The target was a nuclear transport factor 2 family protein from Flavobacteriaceae.

Target sequence: MNPKKVLAKKYFIAFHNGNINEVHSYLTEDCMVQYGIEKPIKAREFFKQTAVMISTLKFETRNFYTSPNSNKVLVDFSYTTPNTEKDTSKTIDAIDIISFDRNNKIKNITVIPNQ

Starting nanobody, numbered sequentially along the chain: QVQLQESGGGLVQAGGSLRLSCAAAGRTSSILIVGWFRQAPGKEREFVGTMPWSGSSTYYADSVKGRFIISRDNAKNTVYLQMNSLKPEDTAVYYCAASEYGPLLSERADYWGQGTQVTVSS

Here is the predicted structure of the unmutated complex.
């Protein structure tokens, strides 16, 4: 059992539940998030800027992948936009690449949307 | 497809107020999130504030918190930025942005308006 896979799962559960203080407990102080090809930003700022959007979404985590000596966990997931009176929800597939430091804290998150 | 058009920019004295409007047209029912960004001369575009297309939650950059208010008129498909207690450092081109599928970031949105100039004189 890879402890990074367990930690990635705990991170995603905290994220899905909007438990932002718990999310930050899994991160290094200088953790960076990169969305697609955009310039990386500090994770604390990324979550603050995106919190409003994230609160409107429903997330489904399908699988977690890693290898025995990797410092990375790949997360296969989707998020679904809310229904509105005029439009139906849409589901977007994405992959997170979660990188850990040697103290098992998340130091980098790369989000790759299927767009 | 969505089109965004800002209006309401102009020249205002420090301490004054200005309200920007962002009219959304086209397939607006697909919009998930809207927000405001600004770009001062020689600087990178920076985040100002955001709100969901449906709902009332808001989030603001620290530099404008308490002075700027984002609101929306559902019937008019229009988002507003009320700017109060304006300072010379608020001088910038202000952009409305919207996304259907992903986050709003300084260099990433599904749709951008053309920008409207706000100039705050001392």
């Amino acid at each position: 059992m890879n402890p990074k896979k367990v930690l990635a799962k705990k991170y995603f559960i905290a994220f899905h539940n909007g438990n932002i203080n718990e999310v930050h407990s899994y991160l290094t102080e200088d953790c960076m998030v990169q969305y697609g090809i955009e310039k990386p930003i500090k994770a604390r700022e990324f979550f603050k800027q995106t919190a409003v959007m994230i609160s409107t979404l429903k997330f489904e985590t399908r699988n977690f992948y890693t290898s025995p000596n990797s410092n990375k966990v790949l997360v296969d997931f989707s998020y679904t936009t809310p229904n509105t009176e005029k439009d139906t929800s849409k589901t977007i597939d994405a992959i997170d690449i979660i990188s850990f430091d040697r103290n098992n804290k998340i130091k980098n998150i790369t989000v790759i949307p299927n767009q | 497809q969505v089109q965004l058009q800002e209006s309401g920019g102009g020249l205002v004295q420090a301490g004054g107020s200005l309200r920007l409007s962002c009219a959304a047209a086209g397939r607006t029912s697909s919009i998930l999130i809207v927000g405001w960004f600004r770009q001062a001369p020689g600087k990178e575009r920076e985040f100002v504030g955001t709100m969901p297309w449906s709902g009332s939650s808001t989030y603001y950059a620290d530099s404008v918190k308490g002075r700027f208010i984002i609101s929306r008129d559902n019937a008019k498909n229009t988002v507003y930025l009320q700017m109060n207690s304006l300072k010379p450092e608020d001088t910038a081109v202000y952009y409305c942005a919207a996304s259907e599928y992903g986050p709003l970031l300084s260099e990433r949105a599904d749709y951008w308006g053309q920008g409207t100039q706000v100039t705050v004189s001392s």

All structures and binding changes described here were computed predictions, not measurements.

## Trial 1: T50W

The T50W variant was predicted to bind the target far less tightly than the starting design. Binder T50, in CDR2, had packed against V52 on a target helix. With tryptophan there, no reliable binding pose emerged, which suggested that the space beside V52 could not take a large ring.

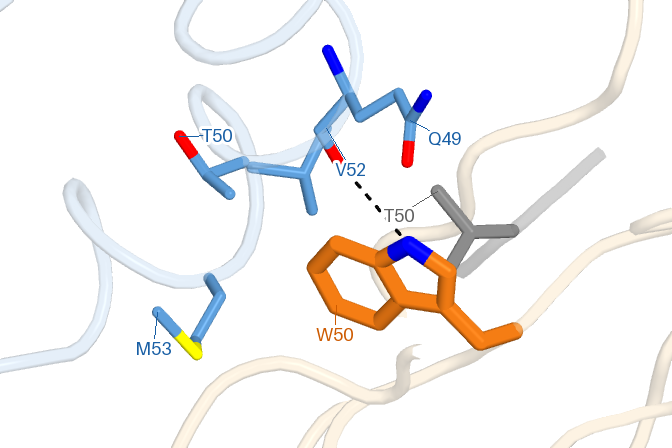
Binder substitution T50W beside target Q49, T50, V52 and M53, with the old side chain in gray, the new one in orange and target residues in blue. In every panel, a dashed line is a polar contact in that particular model; only those that persist from model to model count as bonds in the text.

## Trial 2: L105K

The predicted effect of L105K was strongly unfavorable for binding. In CDR3, binder L105 had rested against F46 of the target, and the lysine variant could not be placed with confidence. A charged amine is costly to remove from water, so it was probably a poor partner for this aromatic surface.

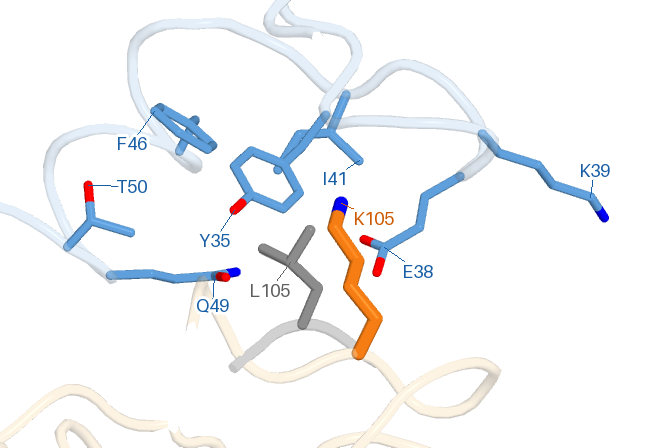
Binder substitution L105K with target Y35, E38, K39, I41, F46, Q49 and T50.

## Trial 3: Y59K

The expected effect of Y59K on affinity was severely detrimental. The binder's CDR2 residue Y59 had lain against target K48 and Q49, and its replacement left the pose uncertain. An aromatic ring can pack along the hydrocarbon stem of a lysine. A second lysine lacked that flat surface and may also have been repelled by K48.

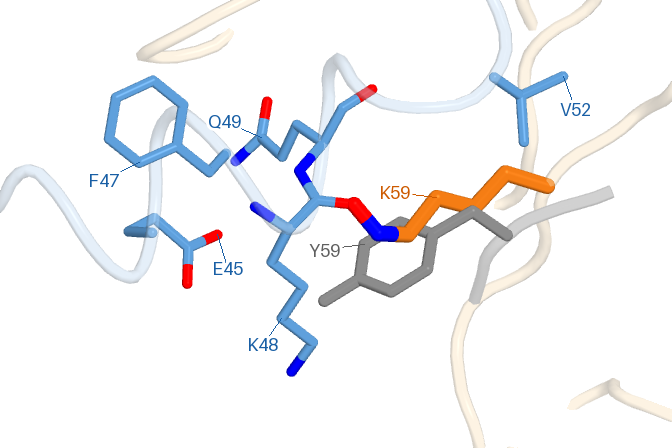
Binder substitution Y59K with target E45, F47, K48, Q49 and V52.

## Trial 4: P103F

Carrying P103F, the modelled complex appeared much less stable than the working design, which was still the starting sequence. Binder P103, in CDR3, had packed against target Y35 and M53, whereas the variant had no dependable pose. Phenylalanine is also nonpolar, so its greater bulk or the loss of proline's backbone constraint was the likelier cause.

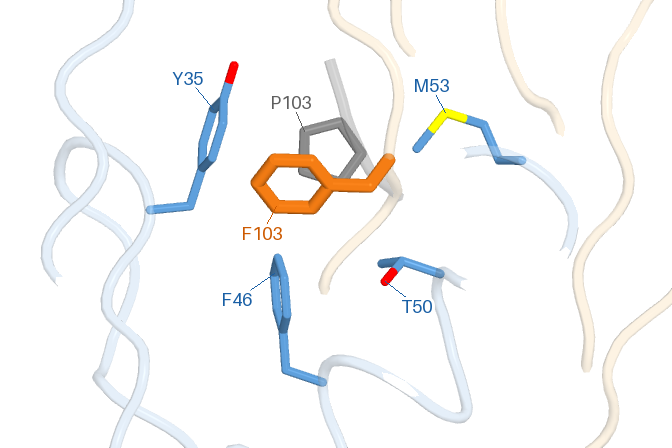
Binder substitution P103F with target Y35, F46, T50 and M53.

## Trial 5: Y59D

Predicted binding deteriorated sharply after Y59D. Aspartate might in principle have paired with target K48, but no convincing complex replaced the one in which binder Y59 packed against K48 and Q49. Since both charges had now fared badly here, loss of the ring was a better explanation than charge repulsion alone.

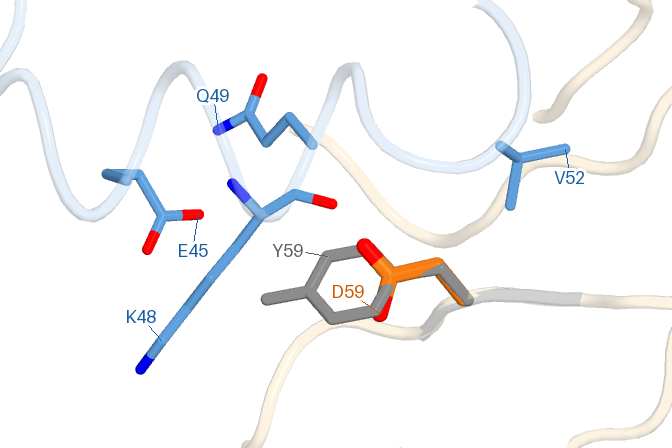
Binder substitution Y59D, laid onto the earlier design's pose, with target E45, K48, Q49 and V52.

## Trial 6: L105N

The L105N variant was predicted to bind far more weakly than the working design, and its position on the target was unresolved. Asparagine is close to leucine in size but ends in a polar amide. The result suggested that the binder's contact with target F46 depended on nonpolar surface, and that even an uncharged polar group served poorly.

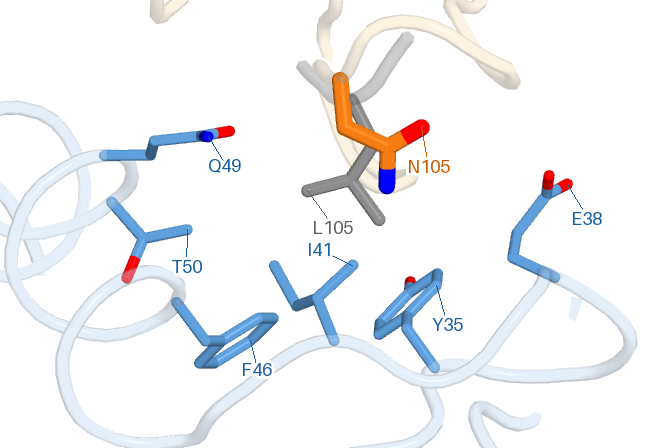
Binder substitution L105N, laid onto the earlier design's pose, with target Y35, E38, I41, F46, Q49 and T50.

## Trial 7: R27E

R27E was computed to be highly unfavorable for binding. Binder R27, in CDR1, had formed a salt bridge with target D87 while lying near the like charge of target K90. Glutamate made no lasting contact with either. Binder S30 also lost its backbone hydrogen bond to D87, although binder Y101 gained a hydrogen bond to K90. A negative charge near D87 may have loosened this part of CDR1.

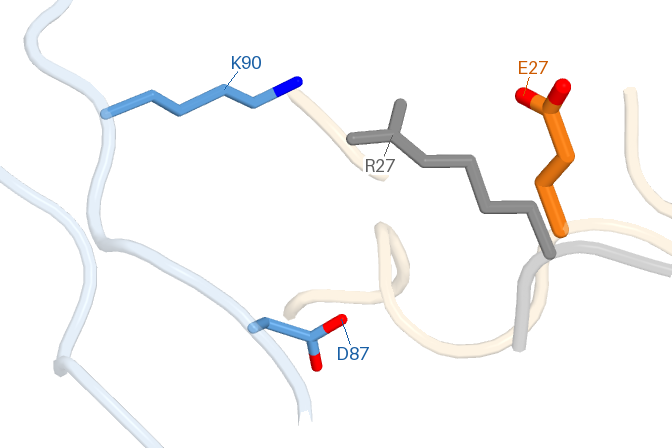
Binder substitution R27E with target D87 and K90.

## Trial 8: G102I

The modelled effect of G102I on affinity was strongly detrimental. Binder G102, in CDR3, had only grazed target Y35, M53 and Y79. Isoleucine packed against Y35, but the whole pose shifted.

Binder L104 gained contact with target Q49, and binder R108 packed against target I37 and formed a salt bridge with E38. Meanwhile, binder R27 and S29 lost their bonds to target D87, and S29 left target K86. The branched side chain apparently found room only by displacing the binder.

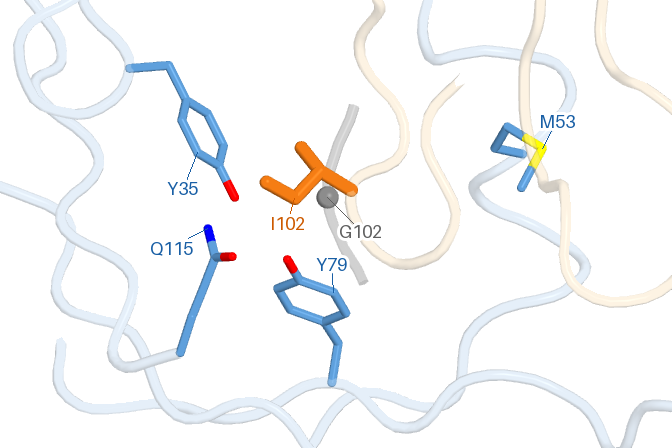
Binder substitution G102I with target Y35, M53, Y79 and Q115.

## Trial 9: L105Q

With L105Q, the predicted complex appeared far less stable than the working design. Glutamine reaches farther than asparagine, yet it too gave no trustworthy pose in place of the binder leucine's packing on target F46. This strengthened the inference that the site needed a broad nonpolar face.

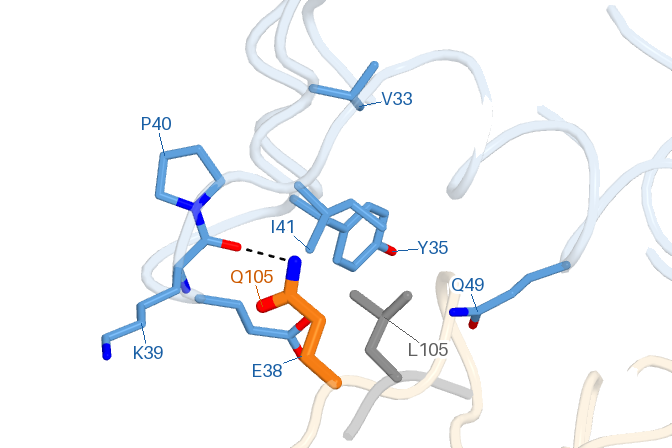
Binder substitution L105Q with target V33, Y35, E38, K39, P40, I41 and Q49.

## Trial 10: P52A

Predicted binding improved after P52A, and this variant became the working design. Binder P52, in CDR2, had packed against target V52, whereas alanine only brushed V52 and T56.

Elsewhere, binder Y101 gained a hydrogen bond to target K90, and binder S106 gained a backbone hydrogen bond to target Q49. Binder Y59 exchanged target Q49 for A51, and binder L32 lost contact with target M53. The alanine's own contacts did not explain the gain, but a smaller, less constrained residue may have let the loops settle more favorably.

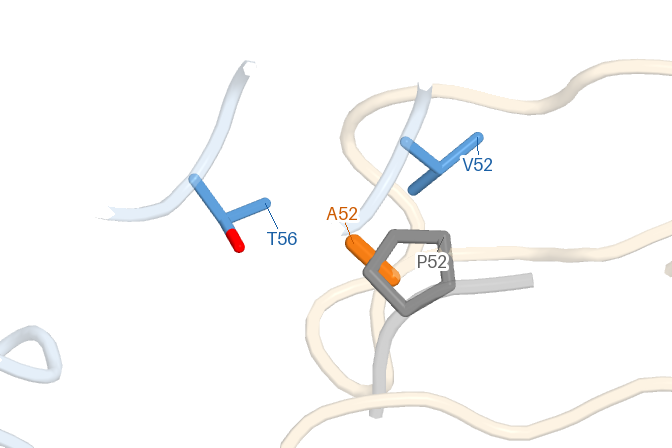
Binder substitution P52A with target V52 and T56.

## Trial 11: R108Y

The R108Y variant was predicted to bind less tightly than the working design. At this CDR3 position, arginine and tyrosine both packed against target Y35 and E38, so the contacts did not account for the decline. One possibility was that a positive charge suited the neighborhood of the acidic E38, even without a salt bridge.

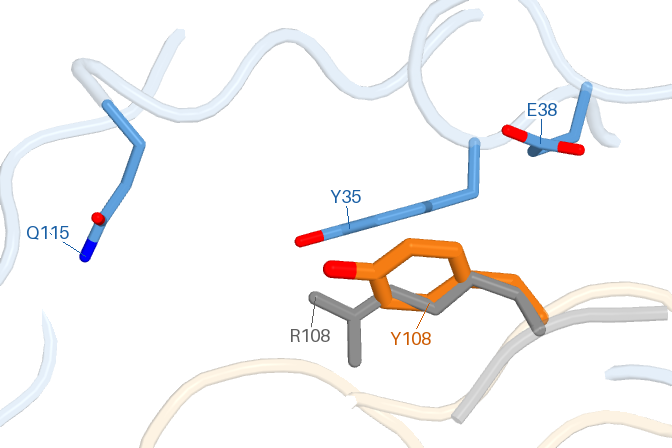
Binder substitution R108Y with target Y35, E38 and Q115.

## Trial 12: S29M

The computed effect of S29M was very unfavorable for binding. Binder S29, in CDR1, had packed against target K86 and hydrogen-bonded to D87, while methionine made only glancing contact with target T84. Binder Y101 also lost its backbone hydrogen bond to target Y79 and its packing on I92. A small polar residue seemed to fit this target loop better than a long nonpolar one.

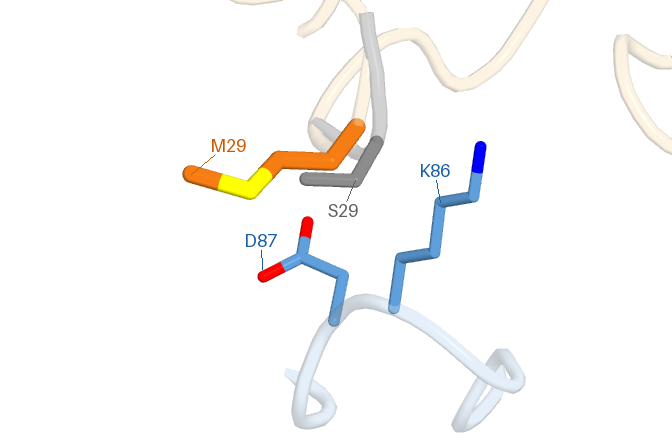
Binder substitution S29M with target K86 and D87.

## Trial 13: P103G

P103G was expected to be severely detrimental to affinity. Glycine removed the binder ring that had packed against target Y35 and M53, and no well-defined pose remained. With both a larger and a smaller residue disfavored, proline appeared to supply a suitable volume, a stiff CDR3 backbone, or both.

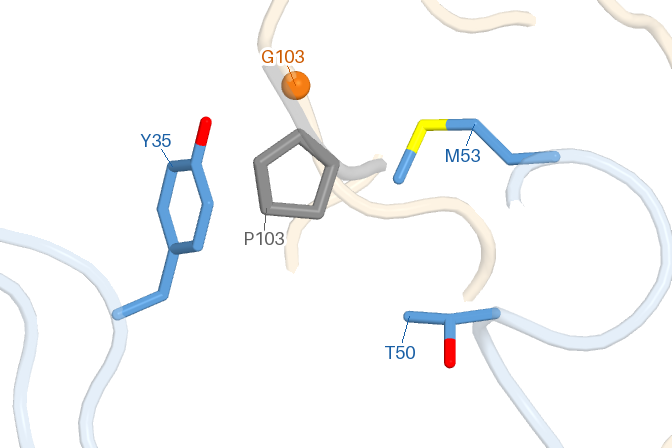
Binder substitution P103G with target Y35, T50 and M53.

## Trial 14: Y101N

Carrying Y101N, the modelled complex appeared about as stable as the working design, which kept its tyrosine. Binder Y101, in CDR3, had made a backbone hydrogen bond to target Y79, hydrogen-bonded to K90, and packed against K90 and I92. Asparagine scarcely reached K90.

Binder R27 was no longer close to the like charge of K90, which may have offset the loss. Alternatively, the tyrosine contributed less than its contacts implied.

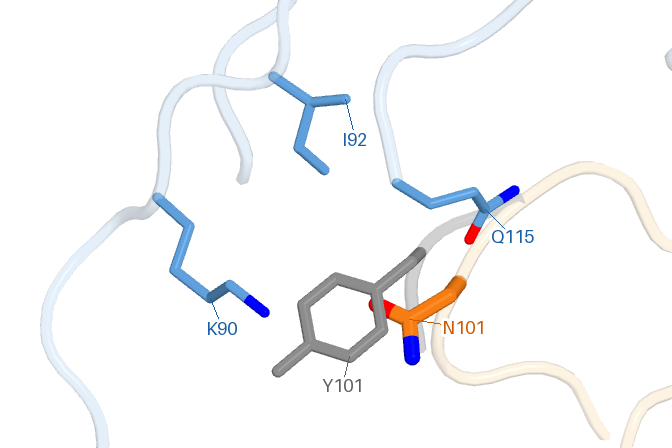
Binder substitution Y101N with target K90, I92 and Q115.

## Trial 15: L105Y

Predicted binding improved with L105Y, which joined P52A in the working design. In the previous working design, binder L105 had packed against target F46 and Q49. Tyrosine kept both contacts and added Y35, I41 and T50, spanning a strand, a loop and a helix of the target.

Binder P103 traded target M53 for F46, binder L32 lost target L57, and binder Y59 lost target A51. The ring probably succeeded by extending the nonpolar surface that lysine, asparagine and glutamine had reduced.

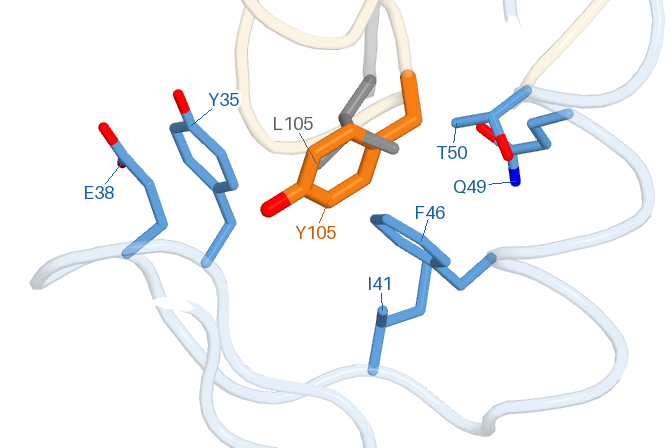
Binder substitution L105Y with target Y35, E38, I41, F46, Q49 and T50.

## Trial 16: L32Y

The L32Y variant was predicted to bind more tightly than the working design, and the substitution was carried forward with P52A and L105Y. By this stage, the binder's CDR1 residue L32 packed against target M53 and P82. Tyrosine reached L57 and T81 as well, apparently filling this largely nonpolar patch better.

Binder W53 gained packing on target T84, binder S106 added a hydrogen bond to target Q49, and binder P103 returned from target F46 to M53. Binder R27 lost both its salt bridge with target D87 and its proximity to K90. That bridge was therefore dispensable here, suggesting that R27E had done more than simply remove it.

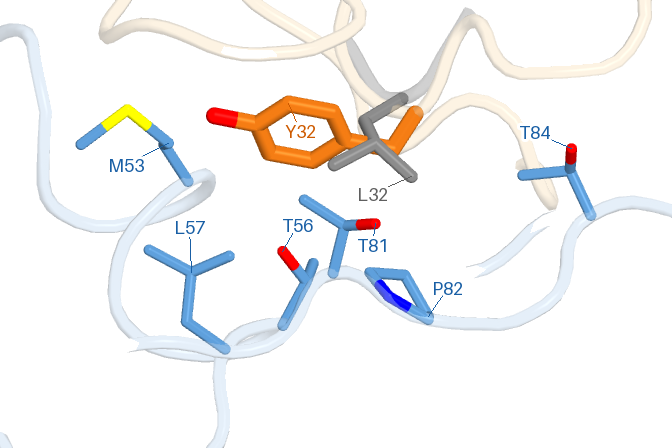
Binder substitution L32Y with target M53, T56, L57, T81, P82 and T84.

## Trial 17: I33F

The predicted effect of I33F was strongly unfavorable for binding. Binder I33, in CDR1, had packed against target V52 and M53, and the phenylalanine variant yielded no credible pose. Although the neighboring binder position had accepted a larger ring, this one probably sat too close to the target helix to do so.

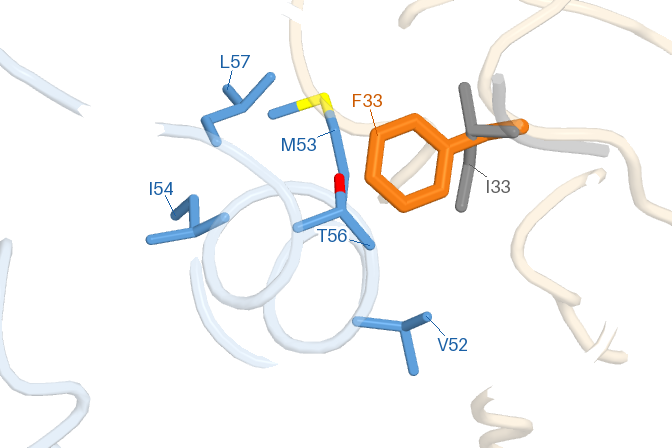
Binder substitution I33F, laid onto the earlier design's pose, with target V52, M53, I54, T56 and L57.

## Trial 18: E107G

E107G was expected to have essentially no effect on affinity and was not retained. Binder E107, in CDR3, had packed against target K39 without forming a salt bridge, whereas glycine made only slight contact with target E38. The glutamate side chain thus seemed to contribute little, despite its oppositely charged neighbor.

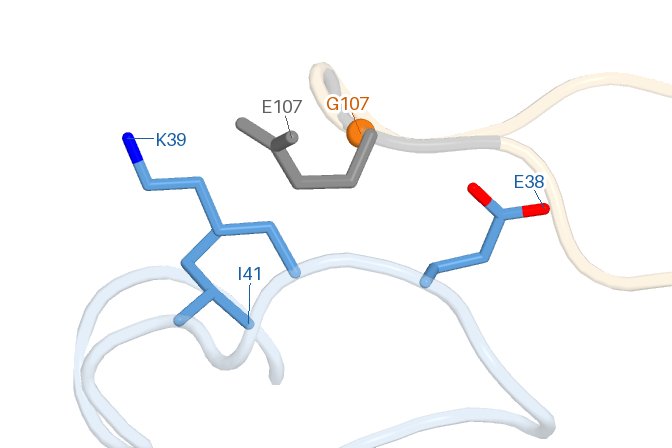
Binder substitution E107G with target E38, K39 and I41.

## Trial 19: Y59D

Carrying Y59D, this time alongside the retained substitutions, the predicted complex appeared far less stable than the working design. Binder Y59 now packed only against target K48, yet aspartate again left the pose undetermined. The gains elsewhere had evidently not made the ring expendable.

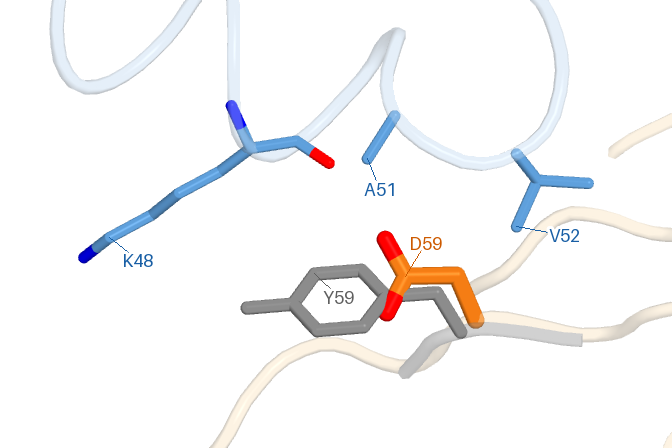
Binder substitution Y59D, laid onto the earlier design's pose, with target K48, A51 and V52.

## The final design

The best design was L32Y+P52A+L105Y. It was predicted to bind far better than the starting nanobody, and its interface was modelled with confidence.

Final sequence: QVQLQESGGGLVQAGGSLRLSCAAAGRTSSIYIVGWFRQAPGKEREFVGTMAWSGSSTYYADSVKGRFIISRDNAKNTVYLQMNSLKPEDTAVYYCAASEYGPLYSERADYWGQGTQVTVSS

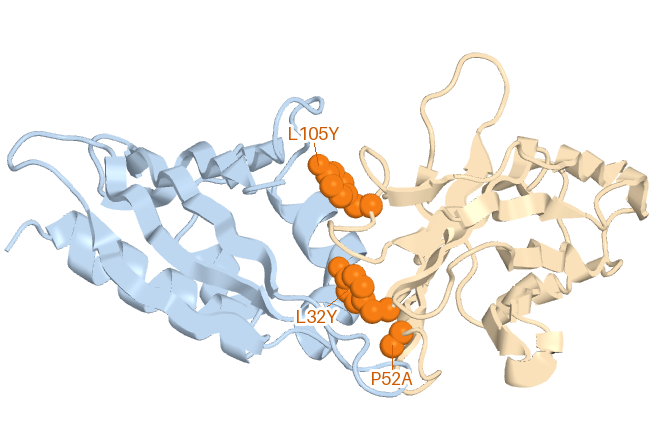
The whole final complex, with the target in pale blue, the binder in pale orange and the side chains that differ from the start as orange spheres.

## What the predictions favored

The predictions favored aromatic side chains on two target patches: binder Y105 against Y35, I41, F46, Q49 and T50, and binder Y32 against M53, L57, T81 and P82. They also favored keeping the ring of binder Y59 along target K48. Lysine or amides at binder position 105, and either charge at 59, were strongly disfavored.

Around target Y35, V52 and M53, fit appeared to matter more than size. The preferred binder residues were I33, T50, A52, G102 and P103. Larger replacements at 33, 50, 102 and 103 were all predicted to weaken binding greatly, as was glycine at 103.

Toward the target loop containing T84 and D87, the predictions favored a small polar residue at binder position 29 and avoidance of glutamate at 27. Arginine was preferred to tyrosine at binder position 108, beside target E38. Binder positions 101 and 107 appeared more forgiving, accepting asparagine and glycine respectively with little change in predicted binding.